Q: What is the target, and where does the binder sit on it?

A: It is a FlgN family protein from Caldicellulosiruptor, possibly one domain of it. The site runs along several helices, where hydrophobic side chains lie among charged and polar ones. Every structure and outcome here is computed rather than measured, with effects on binding judged by how a model rates the predicted interface.

Q: The target sequence is: MYEKLINLLEKKEELVDKFLELTNLQQEYILNDNFDELSEIVDKKAKLIERINILDDEFIKEFEGIKKAKNIKSFDEITDIDKETGILLKSLTSSIMEKLKVIKDIDEKNNILIRAKFDEVKRTIKTLRYKKEAIKDYTSYKQMDYHSGFDRKE

The starting minibinder, of 65 residues, is: DSLLELQIKKTKDIIAENKSMIGYIKSAAGLARGGKYTKEQKEDIAKHQKMIKEFEELLKELEKQ

Folding the sequences together gives this model.
């Protein structure tokens, strides 16, 4: 029967919903330059992926067994399933794929925002280098002025 | 000093996020599986790998400061 496939897809959709929620929250933090709490979101997303991978492996194992038994390649080739169960499998698959597309669209926007942070980091490095060079120049000037100027005038 | 530490933390978090998104793309491929990534998925993975490499170089520069 196909009930195990349905259960795995329902569990996967729940985890994908949580991943989408975290991806939206992450975008809000990036927009507000609030990177202090970003590490926790990243860790939570990594744990969700690990759980999703386990569900995907179980789904593949179950579906491969059905494909071999029925000599089919895809959901569309399943012919021995009642109409309502087939509709549910297609609906769950379509719902998950739609959410994955939304996550991808948010990630593309986040990549643009992150590229702006790349430029900010580069400017920070330049600033730190200028501060180091200014300190070196001031130290050299002060040492030279002490030996050649201030002692004579006093 | 605190600015440098903030930028190091930001850079580390950006690297970790890009690694997480590569993991996500691999999992998304499981639903559409013929056992291989699509052209779009391969391009997305490469984009995140490039960003990881670039930010890892910036992290090294930051840590030298």
């Amino acid at each position: 029967m196909y009930e195990k496939l349905i259960n795995l897809l329902e569990k996967k959709e729940e985890l994908v919903d949580k991943f989408l929620e975290l991806t939206n929250l992450q975008q809000e933090y990036i927009l507000n330059d609030n990177f202090d709490e970003l590490s926790e979101i990243v860790d939570k997303k990594a744990k969700l992926i690990e759980r999703i991978n386990i569900l995907d492996d179980e789904f593949i194992k179950e579906f491969e067994g059905i494909k071999k038994a029925k000599n089919i390649k895809s959901f569309d080739e399943i012919t021995d399933i009642d109409k309502e169960t087939g509709i549910l499998l297609k609906s769950l698959t379509s719902s998950i794929m739609e959410k994955l597309k939304v996550i991808k669209d948010i990630d593309e926007k986040n990549n643009i925002l992150i590229r702006a942070k790349f430029d900010e980091v580069k400017r920070t490095i330049k600033t730190l280098r200028y501060k180091k060079e200014a300190i070196k120049d001031y130290t050299s000037y002060k040492q030279m002025d002490y030996h050649s100027g201030f002692d004579r005038k006093e | 000093d605190s600015l440098l530490e903030l930028q190091i933390k930001k850079t580390k978090d950006i690297i970790a996020e890009n690694k997480s998104m590569i993991g996500y793309i691999k999992s998304a491929a499981g639903l559409a599986r013929g056992g291989k990534y699509t052209k779009e998925q391969k391009e997305d993975i490469a984009k995140h790998q490039k960003m990881i490499k670039e930010f890892e170089e910036l992290l090294k520069e930051l840590e030298k400061q």

How do the two meet?

A: The binder's first helix runs from target Thr124 and Phe35, past Phe19, to Ile96 and Met97. Its second helix lies against target residues including Ile114, Phe118 and Ile125. Each candidate is made from the best design so far, the incumbent, and compared with it.

Q: What does Ser20→Tyr do in the binder's first helix?

A: It is a large predicted loss. Ser20 only grazes target Lys45, Ala46 and Ile49, and with tyrosine the binder can no longer be placed reliably. The ring is probably too bulky for that space. The starting design stays.

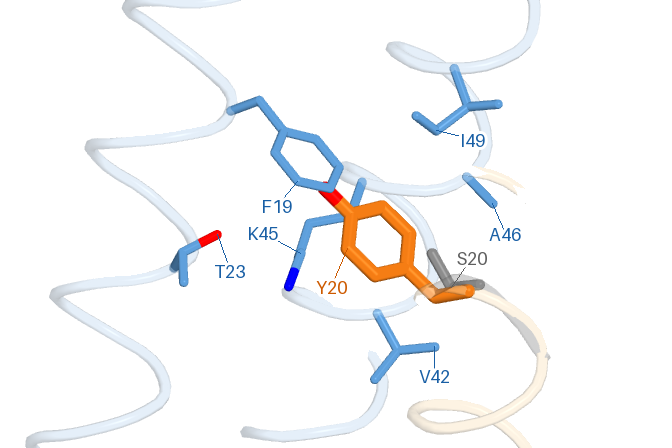
Ser20→Tyr is laid onto the earlier pose near target Phe19, Val42, Lys45 and Ile49, with the old side chain gray, the new one orange and target residues blue. Throughout, dashed lines are the polar contacts of just the one model drawn; the description keeps to bonds found in a majority of the models.

Q: What about reversing a charge with Glu17→Lys?

A: That is predicted to be neutral, and is not kept. Glu17 hydrogen-bonds to target Gln26 and forms a salt bridge with Lys45, but lies near the like-charged Asp107. Lysine pairs with Asp107 instead, hydrogen-bonds to Asn111 and rests against Gln26 and Ile114. With both charges on offer, one arrangement seems to substitute for the other.

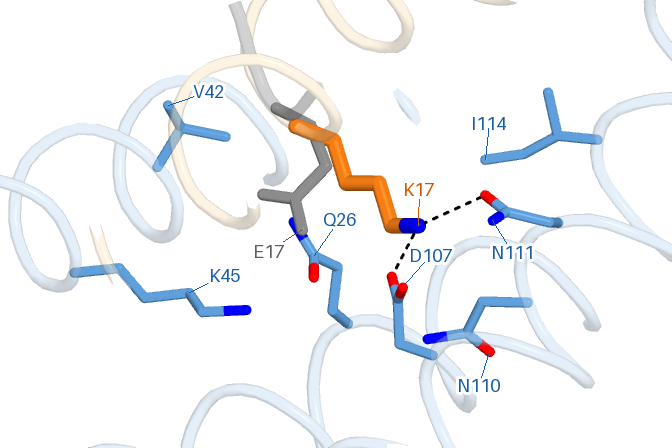
Glu17→Lys is shown among target Gln26, Lys45, Asp107 and Asn111.

Q: And Ser20→Ile?

A: This candidate is superior by the score and becomes the incumbent. Where serine hardly reaches the target, isoleucine nestles against Phe19, Val42, Lys45 and Ala46. Taken with the tyrosine result, this suggests a hollow sized for a medium hydrophobic side chain.

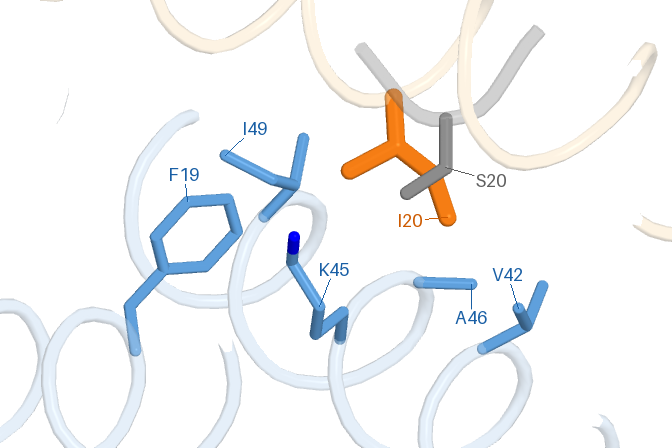
Ser20→Ile is shown beside target Phe19, Val42, Lys45 and Ala46.

Q: How does Gln65→Trp fare, at the binder's C-terminus?

A: It is predicted to be harmful, so glutamine stays. Gln65 lies against target Leu128, and tryptophan extends that contact to Arg129 and Lys132. Elsewhere, binder Met21 loses its packing with target Phe19, as does binder Glu40 with target Lys104. Extra contact at the tip may not repay looser packing farther in.

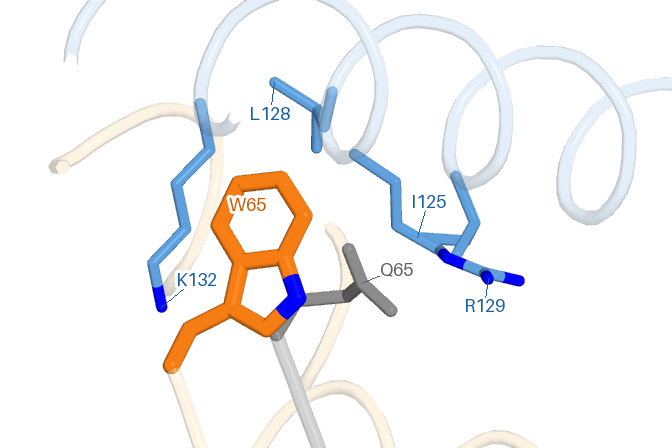
Gln65→Trp is shown with target Leu128, Arg129 and Lys132.

Q: What happens with Glu17→Trp?

A: It is predicted to be strongly deleterious and is dropped. The glutamate that bonds to target Gln26 and Lys45 is gone, and no trustworthy arrangement of the complex emerges. Since lysine is tolerated, the position appears to accept a flexible charged chain but not a large, rigid ring.

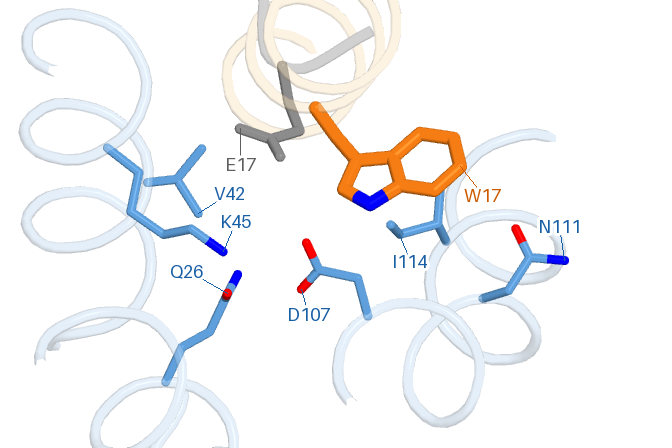
Glu17→Trp is shown among target Gln26, Val42, Lys45 and Asp107.

Q: And Lys9→Tyr, earlier in that helix?

A: The candidate is far inferior by the score, and Lys9 remains. In the incumbent, lysine forms a salt bridge with target Asp36. Tyrosine trades this for contact with Phe35 and a hydrogen bond to Ser39, while binder Asp13 loses its own bond to that serine. The new contacts apparently cannot replace the polar ones.

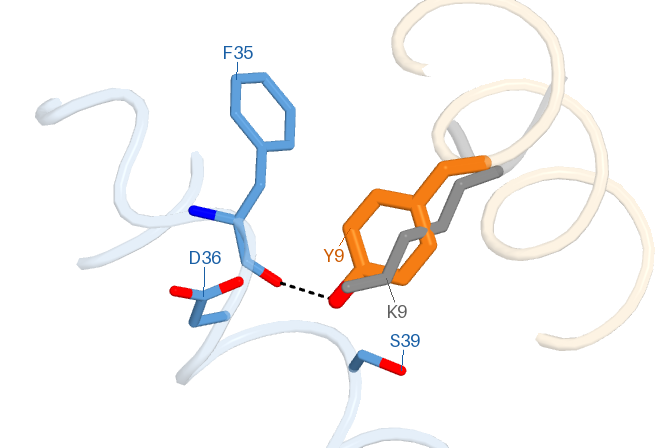
Lys9→Tyr is shown next to target Phe35, Asp36 and Ser39.

Q: What comes of Tyr24→Glu?

A: A large predicted gain, carried forward alongside Ile20. Tyr24 presses against target Phe19, Ile49, Leu100 and Ile103 and hydrogen-bonds to the Leu100 backbone. Glutamate retains only the Phe19 and Ile103 contacts and sits near the negative Asp107, so its own contacts do not explain the result. Its neighbors shift, however: binder Met21 moves from target Phe19 to Glu108 and Asn111, and binder Glu17 reaches target Ile114. Removing the ring may let the helix settle differently.

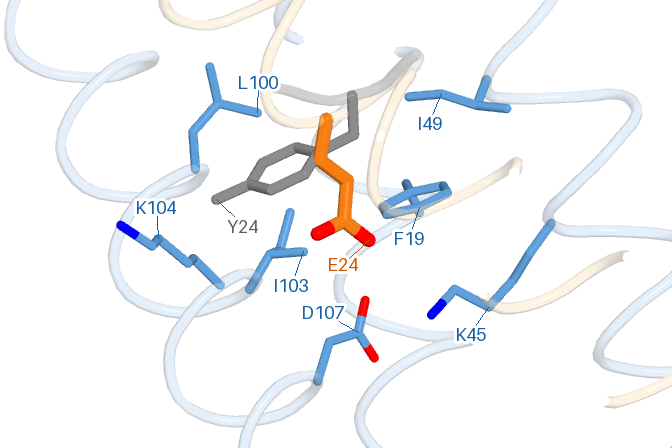
Tyr24→Glu is shown with target Phe19, Ile49, Leu100, Ile103 and Asp107.

Q: How about adding a side chain with Gly30→Lys?

A: It is predicted to be harmless, with no advantage, so the incumbent stands. Gly30 only brushes target Phe59 and Ile60. Lysine lies along Asp56 and Ile60, hydrogen-bonds to Asn53 and pairs with Asp57. But binder Lys26 gives up its contacts with the same Asn53 and Asp57, so one lysine seems merely to take over from another.

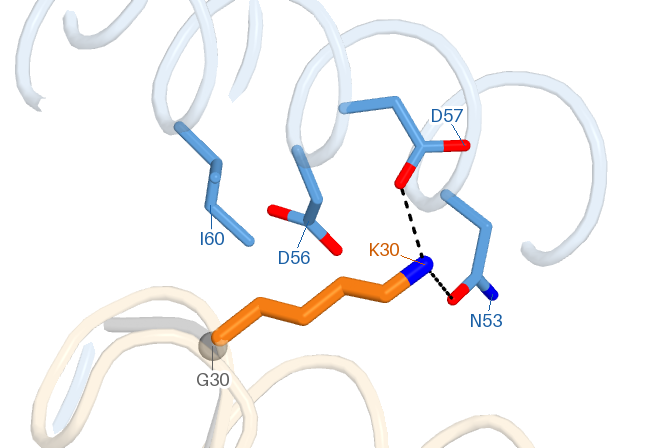
Gly30→Lys is shown near target Asn53, Asp56, Asp57 and Ile60.

Q: What does Lys9→Leu give?

A: A heavy predicted loss, and it is set aside. In this incumbent Lys9 hydrogen-bonds to the backbone of target Asp36, which a leucine side chain cannot do, and the binder's placement becomes uncertain. Both replacements here suggest that lysine's long reach and charged tip matter near Asp36.

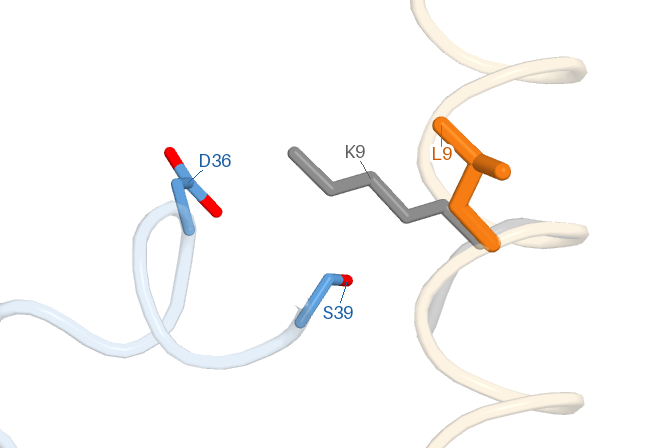
Lys9→Leu is laid onto the earlier pose beside target Asp36 and Ser39.

Q: And Glu54→Asp, in the second helix?

A: It is predicted to be very harmful, and Glu54 stays. Both residues touch target Phe118, and aspartate adds a salt bridge to Arg115. The first helix gains some contacts but loses others, including binder Lys10's salt bridge with target Glu120 and binder Gly23's backbone bond to target Asn53. The shorter chain may shift the whole binder, though the local contacts offer no clear cause.

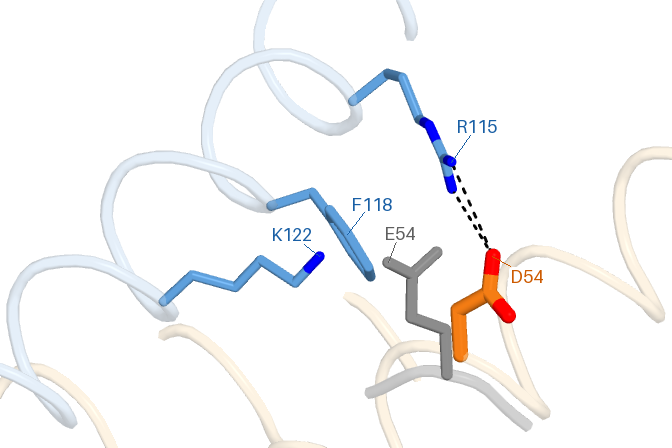
Glu54→Asp is shown with target Arg115, Phe118 and Lys122.

Q: What is the effect of Leu6→Met?

A: There is neither a predicted gain nor a loss, and leucine is retained. Leu6 has no consistent contact in this incumbent, and methionine only skims target Asp36. Swapping similar side chains at the margin probably alters little.

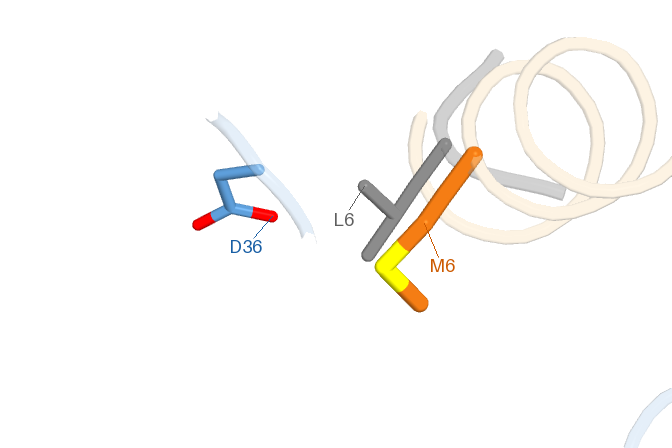
Leu6→Met is shown near target Asp36.

Q: And Ala28→Gly?

A: That candidate is far inferior by the score and is not kept. Either residue makes only glancing contact with target Met97 and Leu100, so direct packing does not account for it. Distant contacts lapse, including binder Lys9's bond to target Asp36. Glycine's flexibility tends to destabilize helices, which may be the cost here.

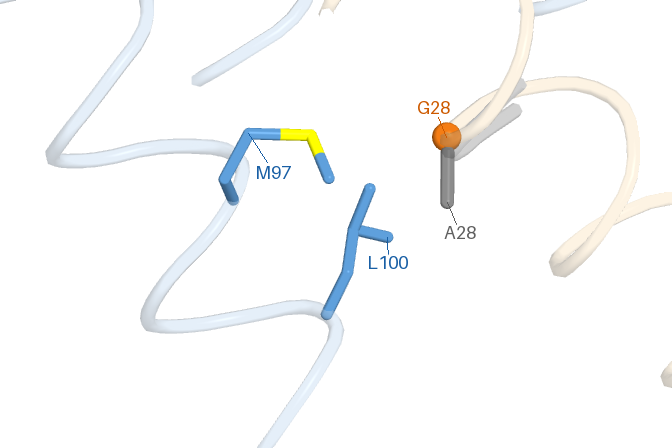
Ala28→Gly is shown beside target Met97 and Leu100.

Q: What about Leu31→Ala, a turn farther along?

A: It is predicted to be deleterious, so Leu31 stays. Leucine sits against target Phe59, Thr93, Ile96 and Met97, whereas alanine reaches only Phe59. A methyl group is probably too short to cover this largely hydrophobic patch.

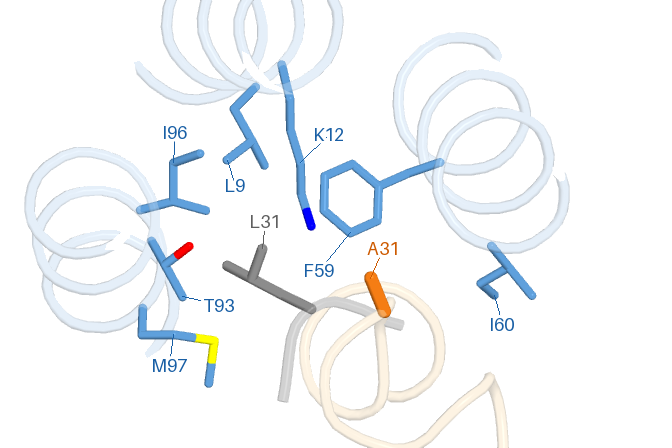
Leu31→Ala is shown among target Phe59, Thr93, Ile96 and Met97.

Q: How does Thr11→Glu turn out?

A: As a large predicted loss, leaving the incumbent in place. Thr11 lightly touches target Val121, and the glutamate candidate has no dependable docking to inspect. One possibility is that a longer, charged chain fits poorly beside that nonpolar surface.

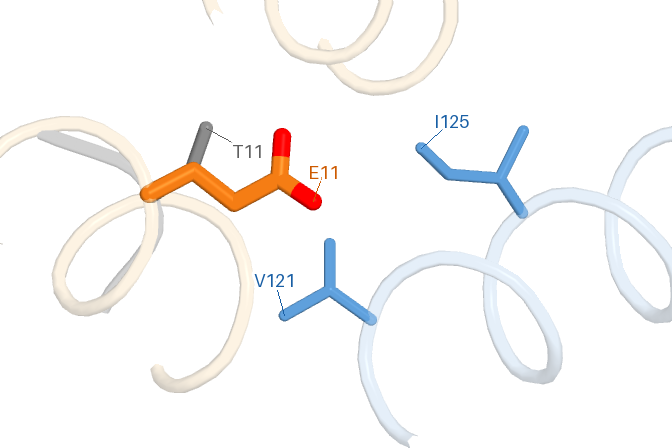
Thr11→Glu is laid onto the earlier pose near target Val121 and Ile125.

Q: And Glu24→Phe?

A: It is predicted to be strongly harmful, and Glu24 is kept. Phenylalanine adds target Ile49 and Leu100 to the Phe19 and Ile103 contacts, much as tyrosine does, and binder Met21 returns to target Phe19 and leaves Glu108. Both aromatic residues rank far below glutamate, which points to the ring, or the missing charge, more than to tyrosine's hydroxyl.

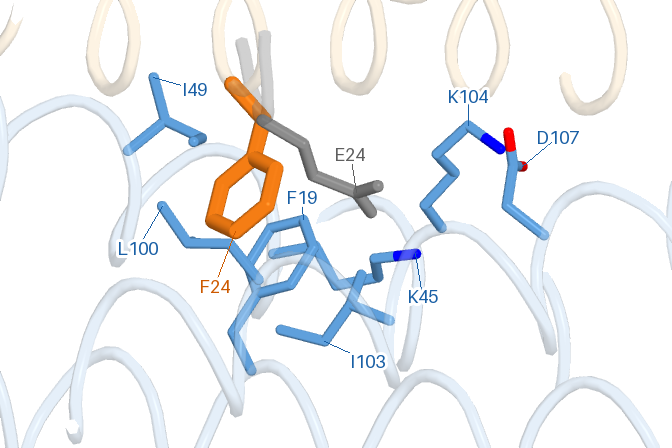
Glu24→Phe is shown with target Phe19, Ile49, Leu100 and Ile103.

Q: What does Lys10→Ile do?

A: It is predicted to be beneficial and gives a new incumbent. Lys10's salt bridge with target Glu120 is exchanged for isoleucine packing against Phe35 and Phe118. Nearby, binder Leu6 now meets target Phe35 and Val121, and binder Leu3 meets target Ile125. This hydrophobic cluster seems to outweigh the lost charge pair.

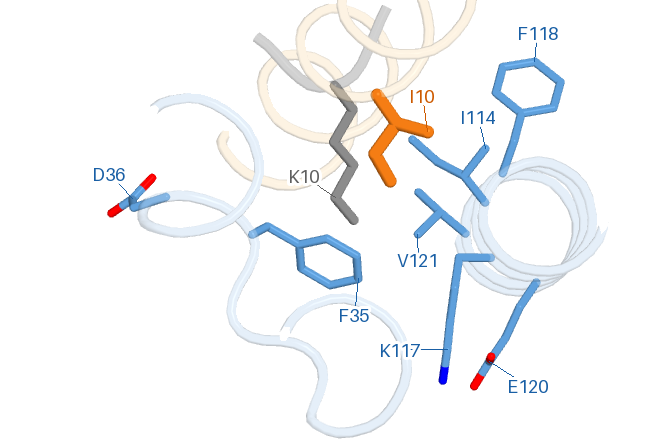
Lys10→Ile is shown among target Phe35, Phe118, Glu120 and Val121.

Q: Which design ranks highest overall?

A: The one carrying Lys10→Ile/Ser20→Ile/Tyr24→Glu. It is far superior to the start by the score, and its interface is predicted with confidence.

Its sequence is: DSLLELQIKITKDIIAENKIMIGEIKSAAGLARGGKYTKEQKEDIAKHQKMIKEFEELLKELEKQ

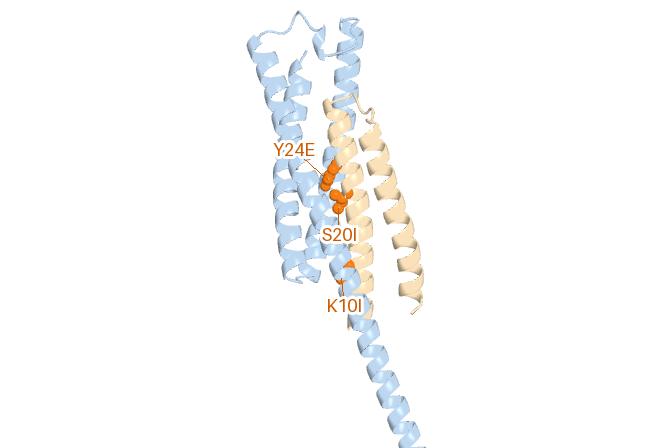
The whole final complex is shown with the target pale blue, the binder pale orange and the side chains that differ from the start as orange spheres.

Q: So what does this target want from a binder?

A: The predictions favor an interface carried mainly by the first helix, with aliphatic side chains at the hydrophobic patches: binder Ile10 against target Phe35 and Phe118, binder Ile20 against target Phe19 and Val42, and binder Leu31 against target Phe59, Ile96 and Met97. The second helix adds Met51, Phe55 and Leu58 around target Arg115 and Phe118.

Elsewhere on the binder they favor lysine at 9, near target Asp36, a flexible residue of either charge at 17, glutamate at 24 and helix-supporting alanine at 28. They disfavor the aromatic rings tried at 9, 17, 20, 24 and 65, along with leucine at 9, glutamate at 11, glycine at 28 and shorter side chains at 31 and 54. Added contacts alone do not ensure a predicted gain, so each change is best read together with what its neighbors lose.